Client: My target is the lipoprotein with Yx(FWY)xxD motif: MKRTATVVTCVAAFLFTTALTGCSSGSGDASGEGEGHGPVSSSASPSKPATVDTKSAGKLGTILVDDKGRTLYLFLADKKNKSNCSGACAKAWPPLLTKGDAKPGKGVEKKLLDTTKRSGGGTQVTYNGHPLYYYVGDSKPGQTNGQDLDQFGAEWYVLNAKGKQVGS

My starting nanobody, numbered sequentially along the chain, is: EVQLVESGGGLVQAGGSLRLSCAASGFTLGLILTDWYRQAPGKQRVVVASIFADGSTAYSNSVKGRFTISRDNAKNTVYLQMNSLKPEDTAVYYCAAVDDGGPYDGERYWGQGTQVTVSS

The predicted pose of the binder on its target:
């Protein structure tokens, strides 16, 4: 028995350039729907290698950031080199994606820098076996608003240059 | 005009409760990330609770189990229910909102803050 809210998209014949939706199953795309923005899995296609750098963060000491000083986090529900953060989790904590190998910046140990494949596609940077993420609540470089938050079943922390969790 | 207005702060004994409100005008809190921050005297402002557009919530370990963030979409208001208050919860509490443009793509808007003082 197929319980389906499957919306058969009436094809307006010729406009093939807009993948109108592929939004998950059966949600209708009514024209004139004002949702306008759907930043699902937003940075899925990086154009260049990611860079991991370090920055002094006051009481947190020296922490991992990207090349623009944006704070990177680990997730305690992850396994070594495996992300357990997808869907709504990845919207709140977007993965640090890379094209190819990630580049070490100042203070970053190249031997700890690696990558892992995500189940939904894309290559995520890891450090000391920890997949790395941004936090959507950080709006400016230098912010660490994700530190010590418990969301999606486990806690989130910044890392130091040795790839260890900072804080409890 | 975009505004966030906090209310509900005050003086309370340890073990007591307060409920903070953050009323918004000029945007819809149900479509964005809303946070409660606090700033204790001489300290940096830190986030303690967050509510996302989809209704999921996040808490710092220092308040988990004692504080509850919630949203009333009809009133365009976010609340922070604070129970089992401790003197270390003494701070100015700020409401903040960030539009859902992804990390570092959104603007953060701040309220004026409301003082919470927990006496021992």
């Amino acid at each position: 028995m197929k319980r389906t809210a499957t919306v058969v998209t009436c094809v307006a014949a010729f406009l093939f350039t807009t993948a109108l939706t592929g939004c998950s199953s059966g949600s209708g795309d009514a024209s004139g729907e004002g949702e306008g923005h759907g930043p699902v899995s937003s940075s899925a296609s990086p154009s260049k290698p990611a860079t991991v750098d370090t920055k002094s963060a006051g009481k947190l000491g020296t922490i991992l950031v990207d090349d623009k000083g944006r704070t990177l986090y680990l997730f305690l529900a992850d396994k070594k080199n495996k992300s357990n953060c997808s869907g709504a989790c990845a919207k709140a904590w977007p993965p640090l994606l890379t094209k190819g190998d990630a580049k070490p910046g100042k203070g970053v140990e190249k031997k700890l820098l690696d990558t892992t494949k995500r189940s939904g596609g894309g290559t995520q940077v890891t450090y000391n076996g920890h997949p790395l993420y941004y936090y959507v609540g950080d709006s400016k470089p230098g912010q660490t608003n994700g530190q010590d938050l418990d969301q999606f079943g486990a806690e989130w922390y910044v890392l130091n240059a040795k790839g260890k969790q900072v804080g409890s | 005009e975009v505004q966030l207005v906090e209310s509900g702060g005050g003086l309370v004994q340890a073990g007591g409760s307060l409920r903070l409100s953050c009323a918004a005008s000029g945007f819809t809190l149900g479509l964005i990330l809303t946070d409660w921050y606090r700033q204790a005297p001489g300290k940096q402002r830190v986030v303690v609770a967050s509510i996302f557009a989809d209704g999921s919530t996040a808490y710092s370990n220092s308040v988990k189990g004692r504080f509850t963030i919630s949203r009333d979409n009809a009133k365009n208001t976010v609340y922070l229910q604070m129970n089992s208050l401790k003197p270390e919860d003494t701070a100015v509490y700020y409401c903040a909102a960030v539009d859902d443009g992804g990390p570092y793509d959104g603007e953060r808007y701040w309220g004026q803050g409301t003082q919470v003082t927990v006496s021992s």

Consultant: Every structure and binding outcome here is a prediction, with no measurement behind it.

Client: The binder's G101, in CDR3, has no steady contact with the target. Would you expect G101→T to loosen the hold?

Consultant: No, the predicted hold is about unchanged. Threonine finds no lasting partner either. The binder shifts, losing some packing against the target's V136 and N145 at no evident net cost. The starting design remains our template.

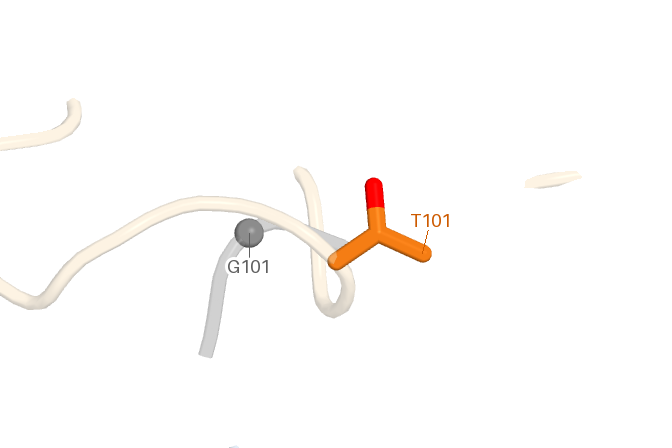
G101→T, with no target residue near enough to draw; close-ups show the old side chain in gray, the new in orange and target residues in blue. These views use one predicted model apiece and draw its polar contacts as dashes; the text counts only contacts that most of the models share.

Client: Its neighbor D100 also lacks a steady contact. Does D100→G improve the fit with the target?

Consultant: Yes, predicted binding improves. The pose moves, but glycine gains no contact that would explain the result. Removing a charge or freeing the backbone may help CDR3 settle. This candidate becomes the template.

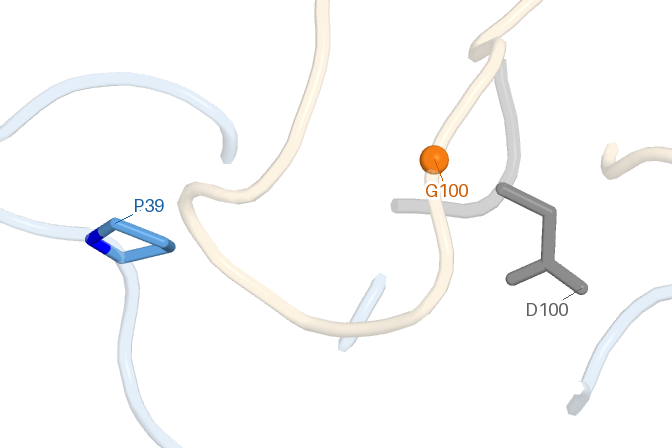
D100→G, shown with the target's P39.

Client: In CDR3, P103 rests against the target's P94, Y134, Y135 and V136, and D105 against its P39. I'm planning P103→V + D105→M. What happens to binding?

Consultant: It is predicted to decrease, so the template stays. In a shifted pose, M105 reaches the target's P141, but V103 has no stable contact, and the binder's Y104 loses its hydrogen bonds to the target's T71 and D138. Proline's rigid ring may suit that largely nonpolar patch, though this pair cannot separate the two effects.

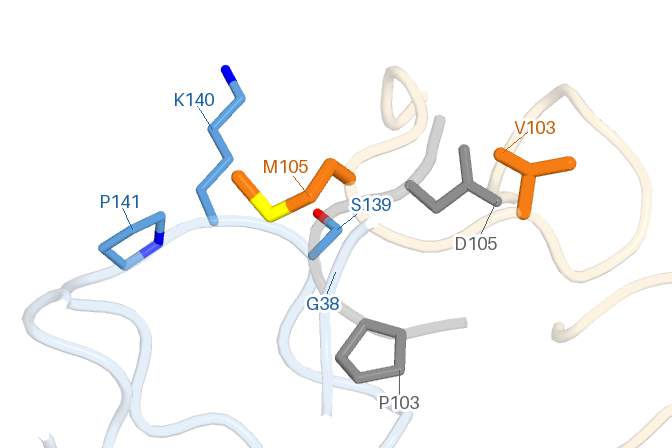
P103→V + D105→M, with target residues G38, S139, K140 and P141.

Client: Take D105 alone, still against the target's P39. Is D105→F something I'd regret ordering?

Consultant: Probably; modelled binding gets worse. The phenylalanine finds nothing to settle on. Next door, Y104 picks up the target's Y134 but loses its backbone bond to D138 and its contact with P141. A bulky hydrophobic group here seems to disturb the loop, so we keep aspartate.

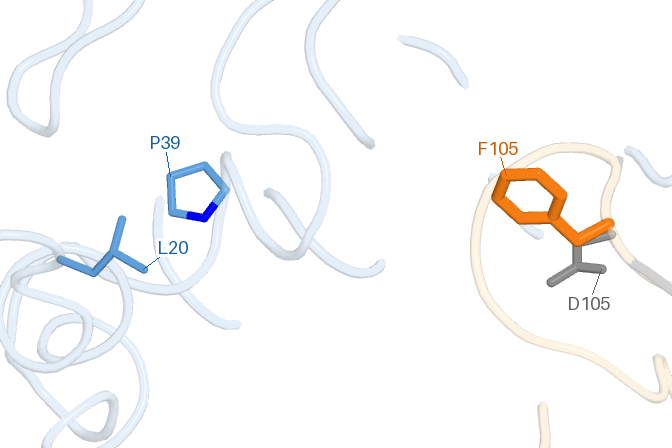
D105→F, with target residues L20 and P39.

Client: A58, in CDR2, lies against the target's Q151. Could A58→V weaken the interaction?

Consultant: Yes, it is predicted to weaken it greatly, and alanine stays. No reliable pose emerges, so I can't describe new contacts. The adjacent Y59 bonds backbone to backbone with the target's D150, and a branched side chain may not fit where the chains run so close.

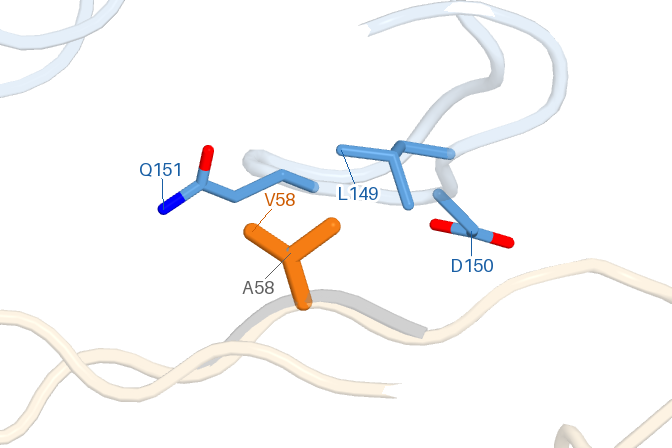
A58→V laid onto the template's pose, with target residues L149, D150 and Q151.

Client: Neither V98 nor G101 in CDR3 keeps hold of the target. If V98→L + G101→T were made, would binding suffer?

Consultant: No, computed binding improves by a large margin, and both mutations enter the template. The pose adjusts and L98 meets the target's G137 and S139, while T101 still has no steady partner. Since G101→T alone is neutral on the starting design, leucine's longer reach is the likelier cause, though the two could cooperate.

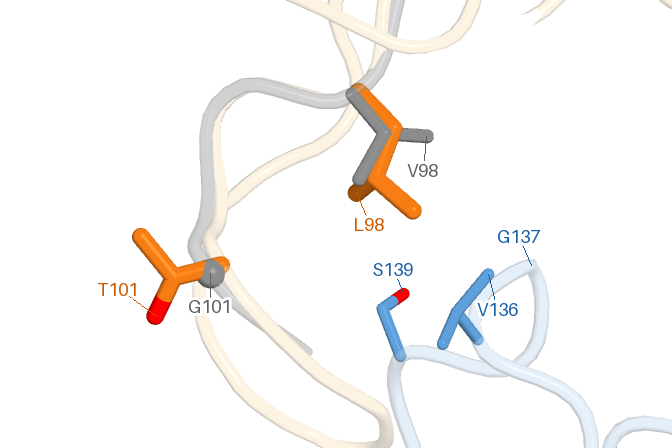
V98→L + G101→T, with target residues V136, G137 and S139.

Client: The binder's Y104 touches the target's R70 and D138 through P141, and hydrogen-bonds to the backbones of T71 and D138. Would you expect Y104→G to loosen the hold?

Consultant: No, the predicted hold tightens, making this the template. Glycine keeps the backbone bond to D138. As the pose shifts, the binder's backbone gains hydrogen bonds from P103 to the target's R70 and from D105 to its S139. Losing the ring may let the main chain lie more snugly along the target's loop.

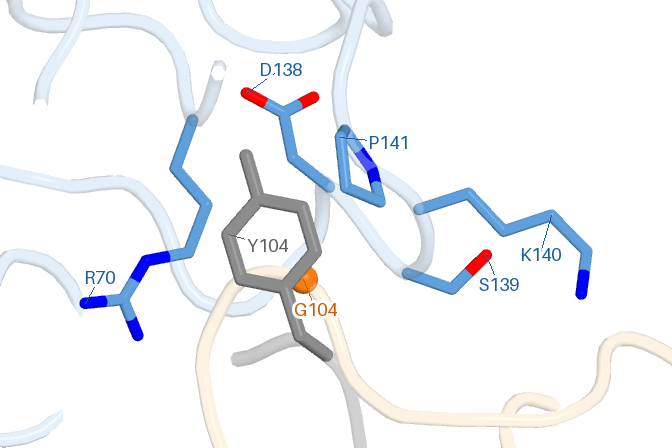
Y104→G, with target residues R70 and D138 through P141.

Client: The binder's Y59 and G104 make backbone bonds to the target's D150 and D138, respectively. Does Y59→F + G104→M improve complementarity?

Consultant: No, predicted binding worsens, and neither is kept. Both bonds survive, and methionine touches the target's R70 and S139 through P141. However, the backbone bonds just gained by P103 and D105 vanish, along with P103's contact with the target's Y135. Renewed bulk at 104 is a plausible cause, but the lost hydroxyl at 59 could contribute.

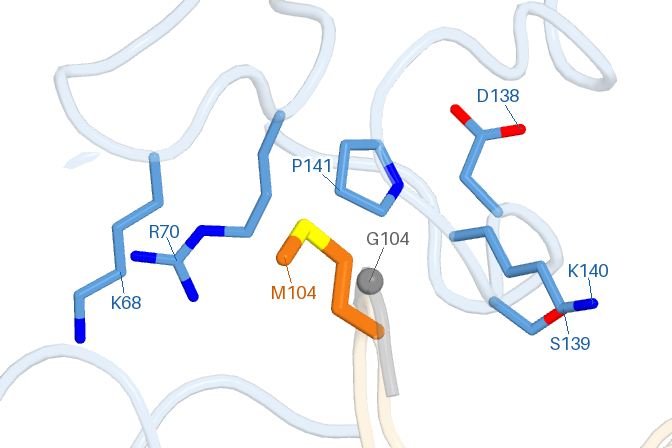
G104→M, with target residues K68, R70 and D138 through P141.

Client: Back to A58, beside the target's Q151. I'm planning A58→Y. What happens to binding?

Consultant: It drops sharply in the prediction, with no trustworthy pose to inspect. Valine and tyrosine differ widely in shape and chemistry, yet both are larger than alanine, which suggests there is little room here. The template is unchanged.

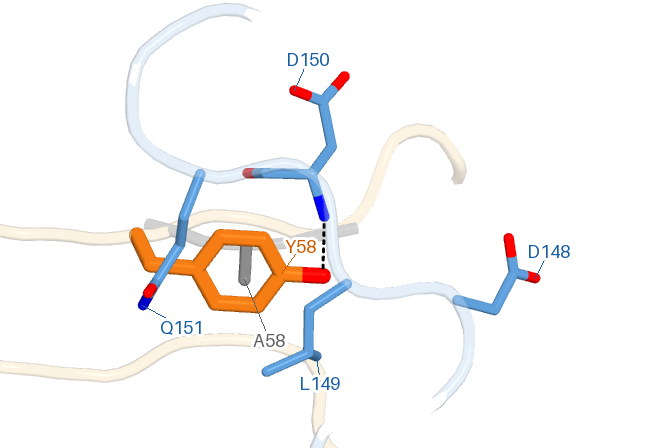
A58→Y, with target residues D148 through Q151.

Client: G26, in CDR1, makes no lasting contact. Would I regret ordering G26→V?

Consultant: Not really; expected binding is about the same. The binder shifts and valine meets the target's V8, but this small hydrophobic contact outside the main site apparently adds little. The template keeps glycine.

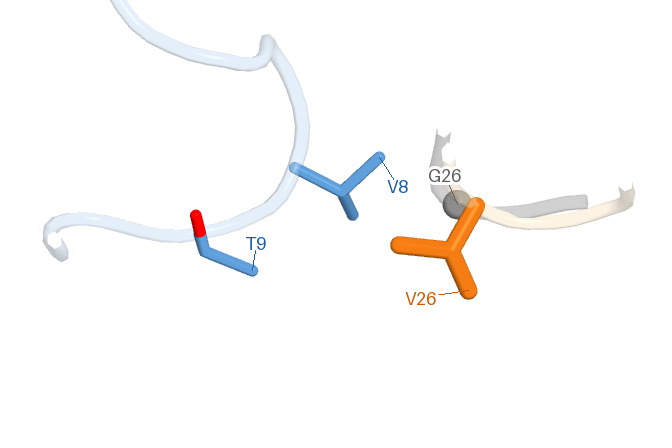
G26→V, with target residues V8 and T9.

Client: G106, in CDR3, only grazes the target's S139 and K140. Could G106→R weaken the interaction?

Consultant: Unlikely; it is predicted to stay similar, so the template stands. In a shifted pose, arginine hydrogen-bonds to the target's backbone at V136, D138 and S139, and nearby binder residues gain contacts with K140 and Q143. But its positive charge sits near the target's R70, and the binder's P103 lets go of R70, P94 and Y134. Gains and losses appear to cancel.

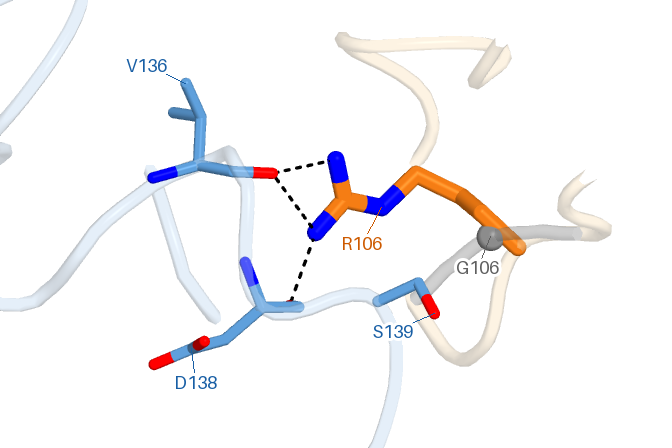
G106→R, with target residues V136, D138 and S139.

Client: In the template, P103 still sits on the target's P94 and Y134 through V136, with its backbone bonded to R70. If P103→K were made, would binding suffer?

Consultant: Yes, modelled binding suffers badly, so proline stays. The pose moves, and lysine merely brushes the target's E35 and R70. A flexible, charged chain is probably a poor substitute for a compact ring on that nonpolar patch, especially near an arginine.

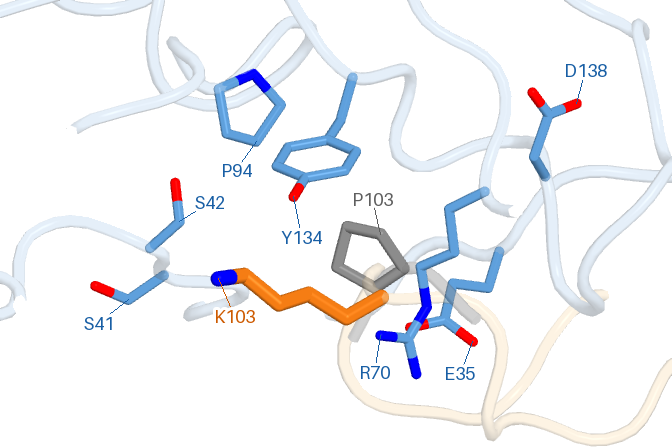
P103→K, with target residues including E35, R70, P94 and Y134.

Client: L31, in CDR1, has no steady partner on the target. Would you expect L31→I to loosen the hold?

Consultant: No, it is predicted to tighten it, and this candidate becomes the template. I31 makes no stable contact itself, but the pose shifts and its neighbor I32 now leans on the target's V136. The benefit looks indirect, perhaps because branching nearer the backbone reshapes CDR1.

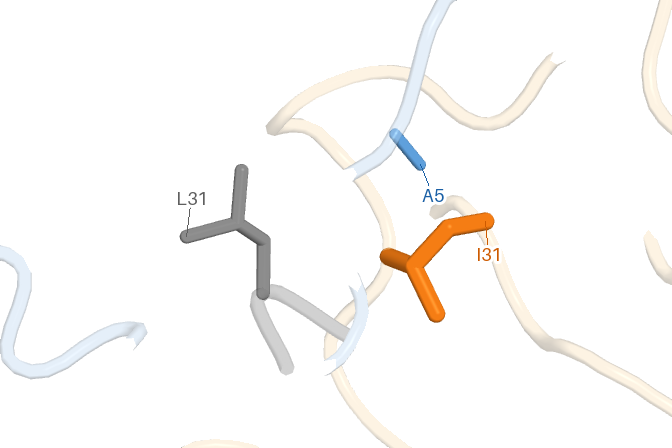
L31→I, shown with the target's A5.

Client: The binder's L98 lies against the target's G137 and S139. Does L98→T improve complementarity?

Consultant: No, computed binding is far worse, and we keep leucine. Threonine retains S139 but not G137. As the binder shifts, its framework V47 and N61 lose contacts with the target's N145 and Y157, respectively. New packing from L33 to the target's G137 and a salt bridge from E107 to its K140 don't compensate. This supports a need for nonpolar reach at 98.

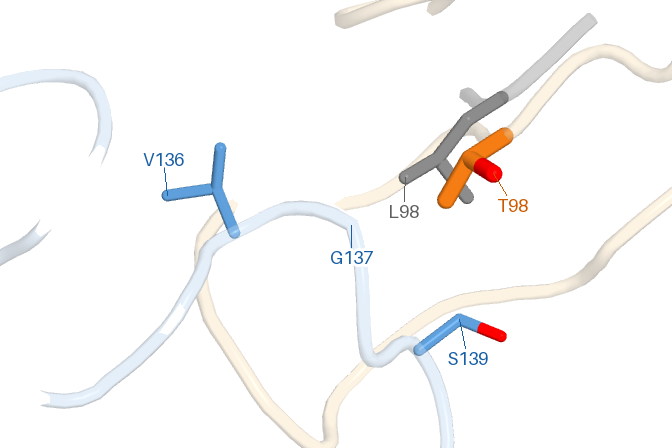
L98→T, with target residues V136, G137 and S139.

Client: In this template, G106 hydrogen-bonds through its backbone to the target's S139 and K140. I'm planning G106→Y. What happens to binding?

Consultant: Predicted binding falls steeply, so glycine stays. The binder adopts a different pose, with tyrosine against the target's H37. Arginine is tolerated here on the previous template, so size alone is an unlikely explanation; the rigid ring may be harder to accommodate.

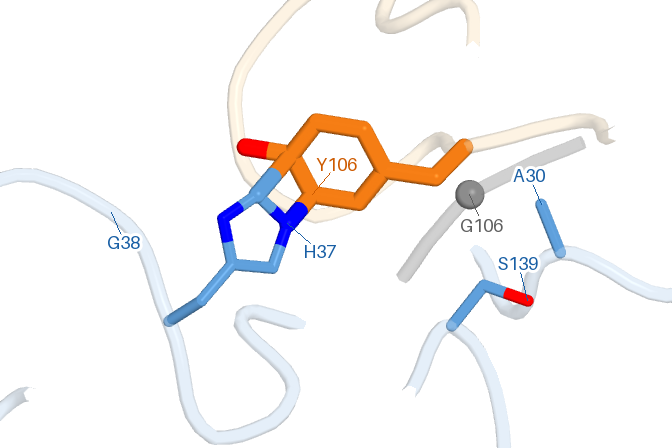
G106→Y, with target residues A30, H37, G38 and S139.

Client: The binder's G104 has just its backbone bond to the target's D138. Is G104→A something I'd regret ordering?

Consultant: Not really; predicted binding is about level, and the template stays. Alanine keeps that bond and, in a shifted pose, touches the target's R70, K140 and P141. That packing may offset the backbone bonds lost from P103 to the target's R70 and from D105 and G106 to its S139.

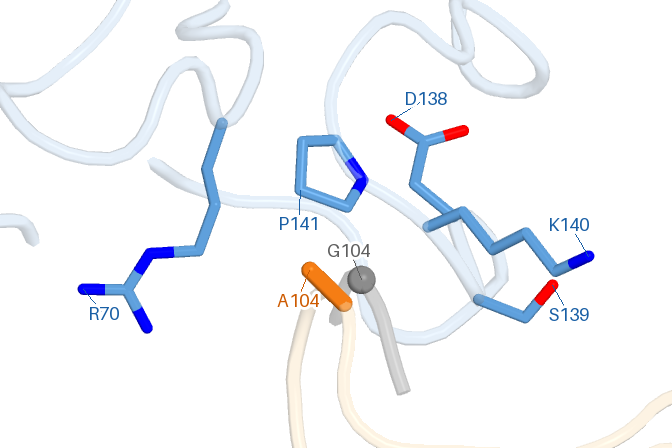
G104→A, with target residues R70 and D138 through P141.

Client: Which candidate ranks best overall?

Consultant: The one carrying L31→I + V98→L + D100→G + G101→T + Y104→G. It is predicted to bind far better than the start, with a confidently modelled interface: EVQLVESGGGLVQAGGSLRLSCAASGFTLGIILTDWYRQAPGKQRVVVASIFADGSTAYSNSVKGRFTISRDNAKNTVYLQMNSLKPEDTAVYYCAALDGTGPGDGERYWGQGTQVTVSS

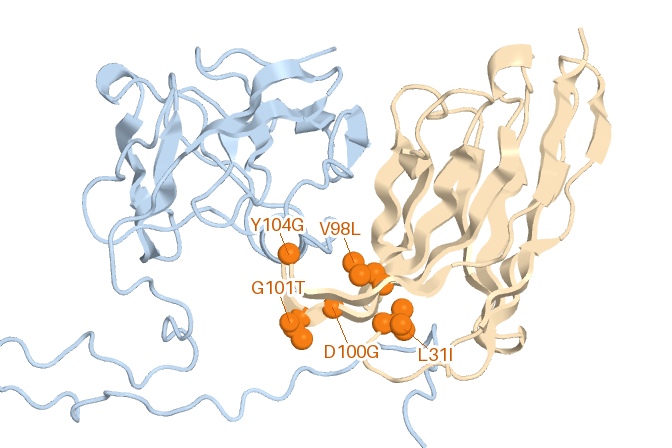
The whole final complex, with the target in pale blue, the binder in pale orange and side chains that differ from the start as orange spheres.

Client: So what does this target want from a binder?

Consultant: The predictions favor a grip on two areas. Along the target's strand, the binder's Y59 and N61 pair backbones with D150 and D148. N61 also hydrogen-bonds to the target's E155 and Y157, K64 forms a salt bridge with its D150, and a small alanine at 58 fits against its Q151. Nearby, the aromatic F52 covers the target's A92, Y135, V136 and Q151, while Y37 and V47 meet its N145. Of these binder positions, only 58 is varied alone, so the others' roles rest on modelled contacts.

Along the target's loop from Y134 to K140, the predictions favor a binder with proline at 103, leucine at 98, and backbone hydrogen bonds from 104 through 106, with glycine or alanine at 104 and aspartate at 105. Isoleucine at 31 and glycine at 100 seem to help indirectly. They disfavor larger residues at 58, threonine at 98, lysine at 103, and aromatic rings at 104 through 106, where a close backbone fit appears to count for more than bulk.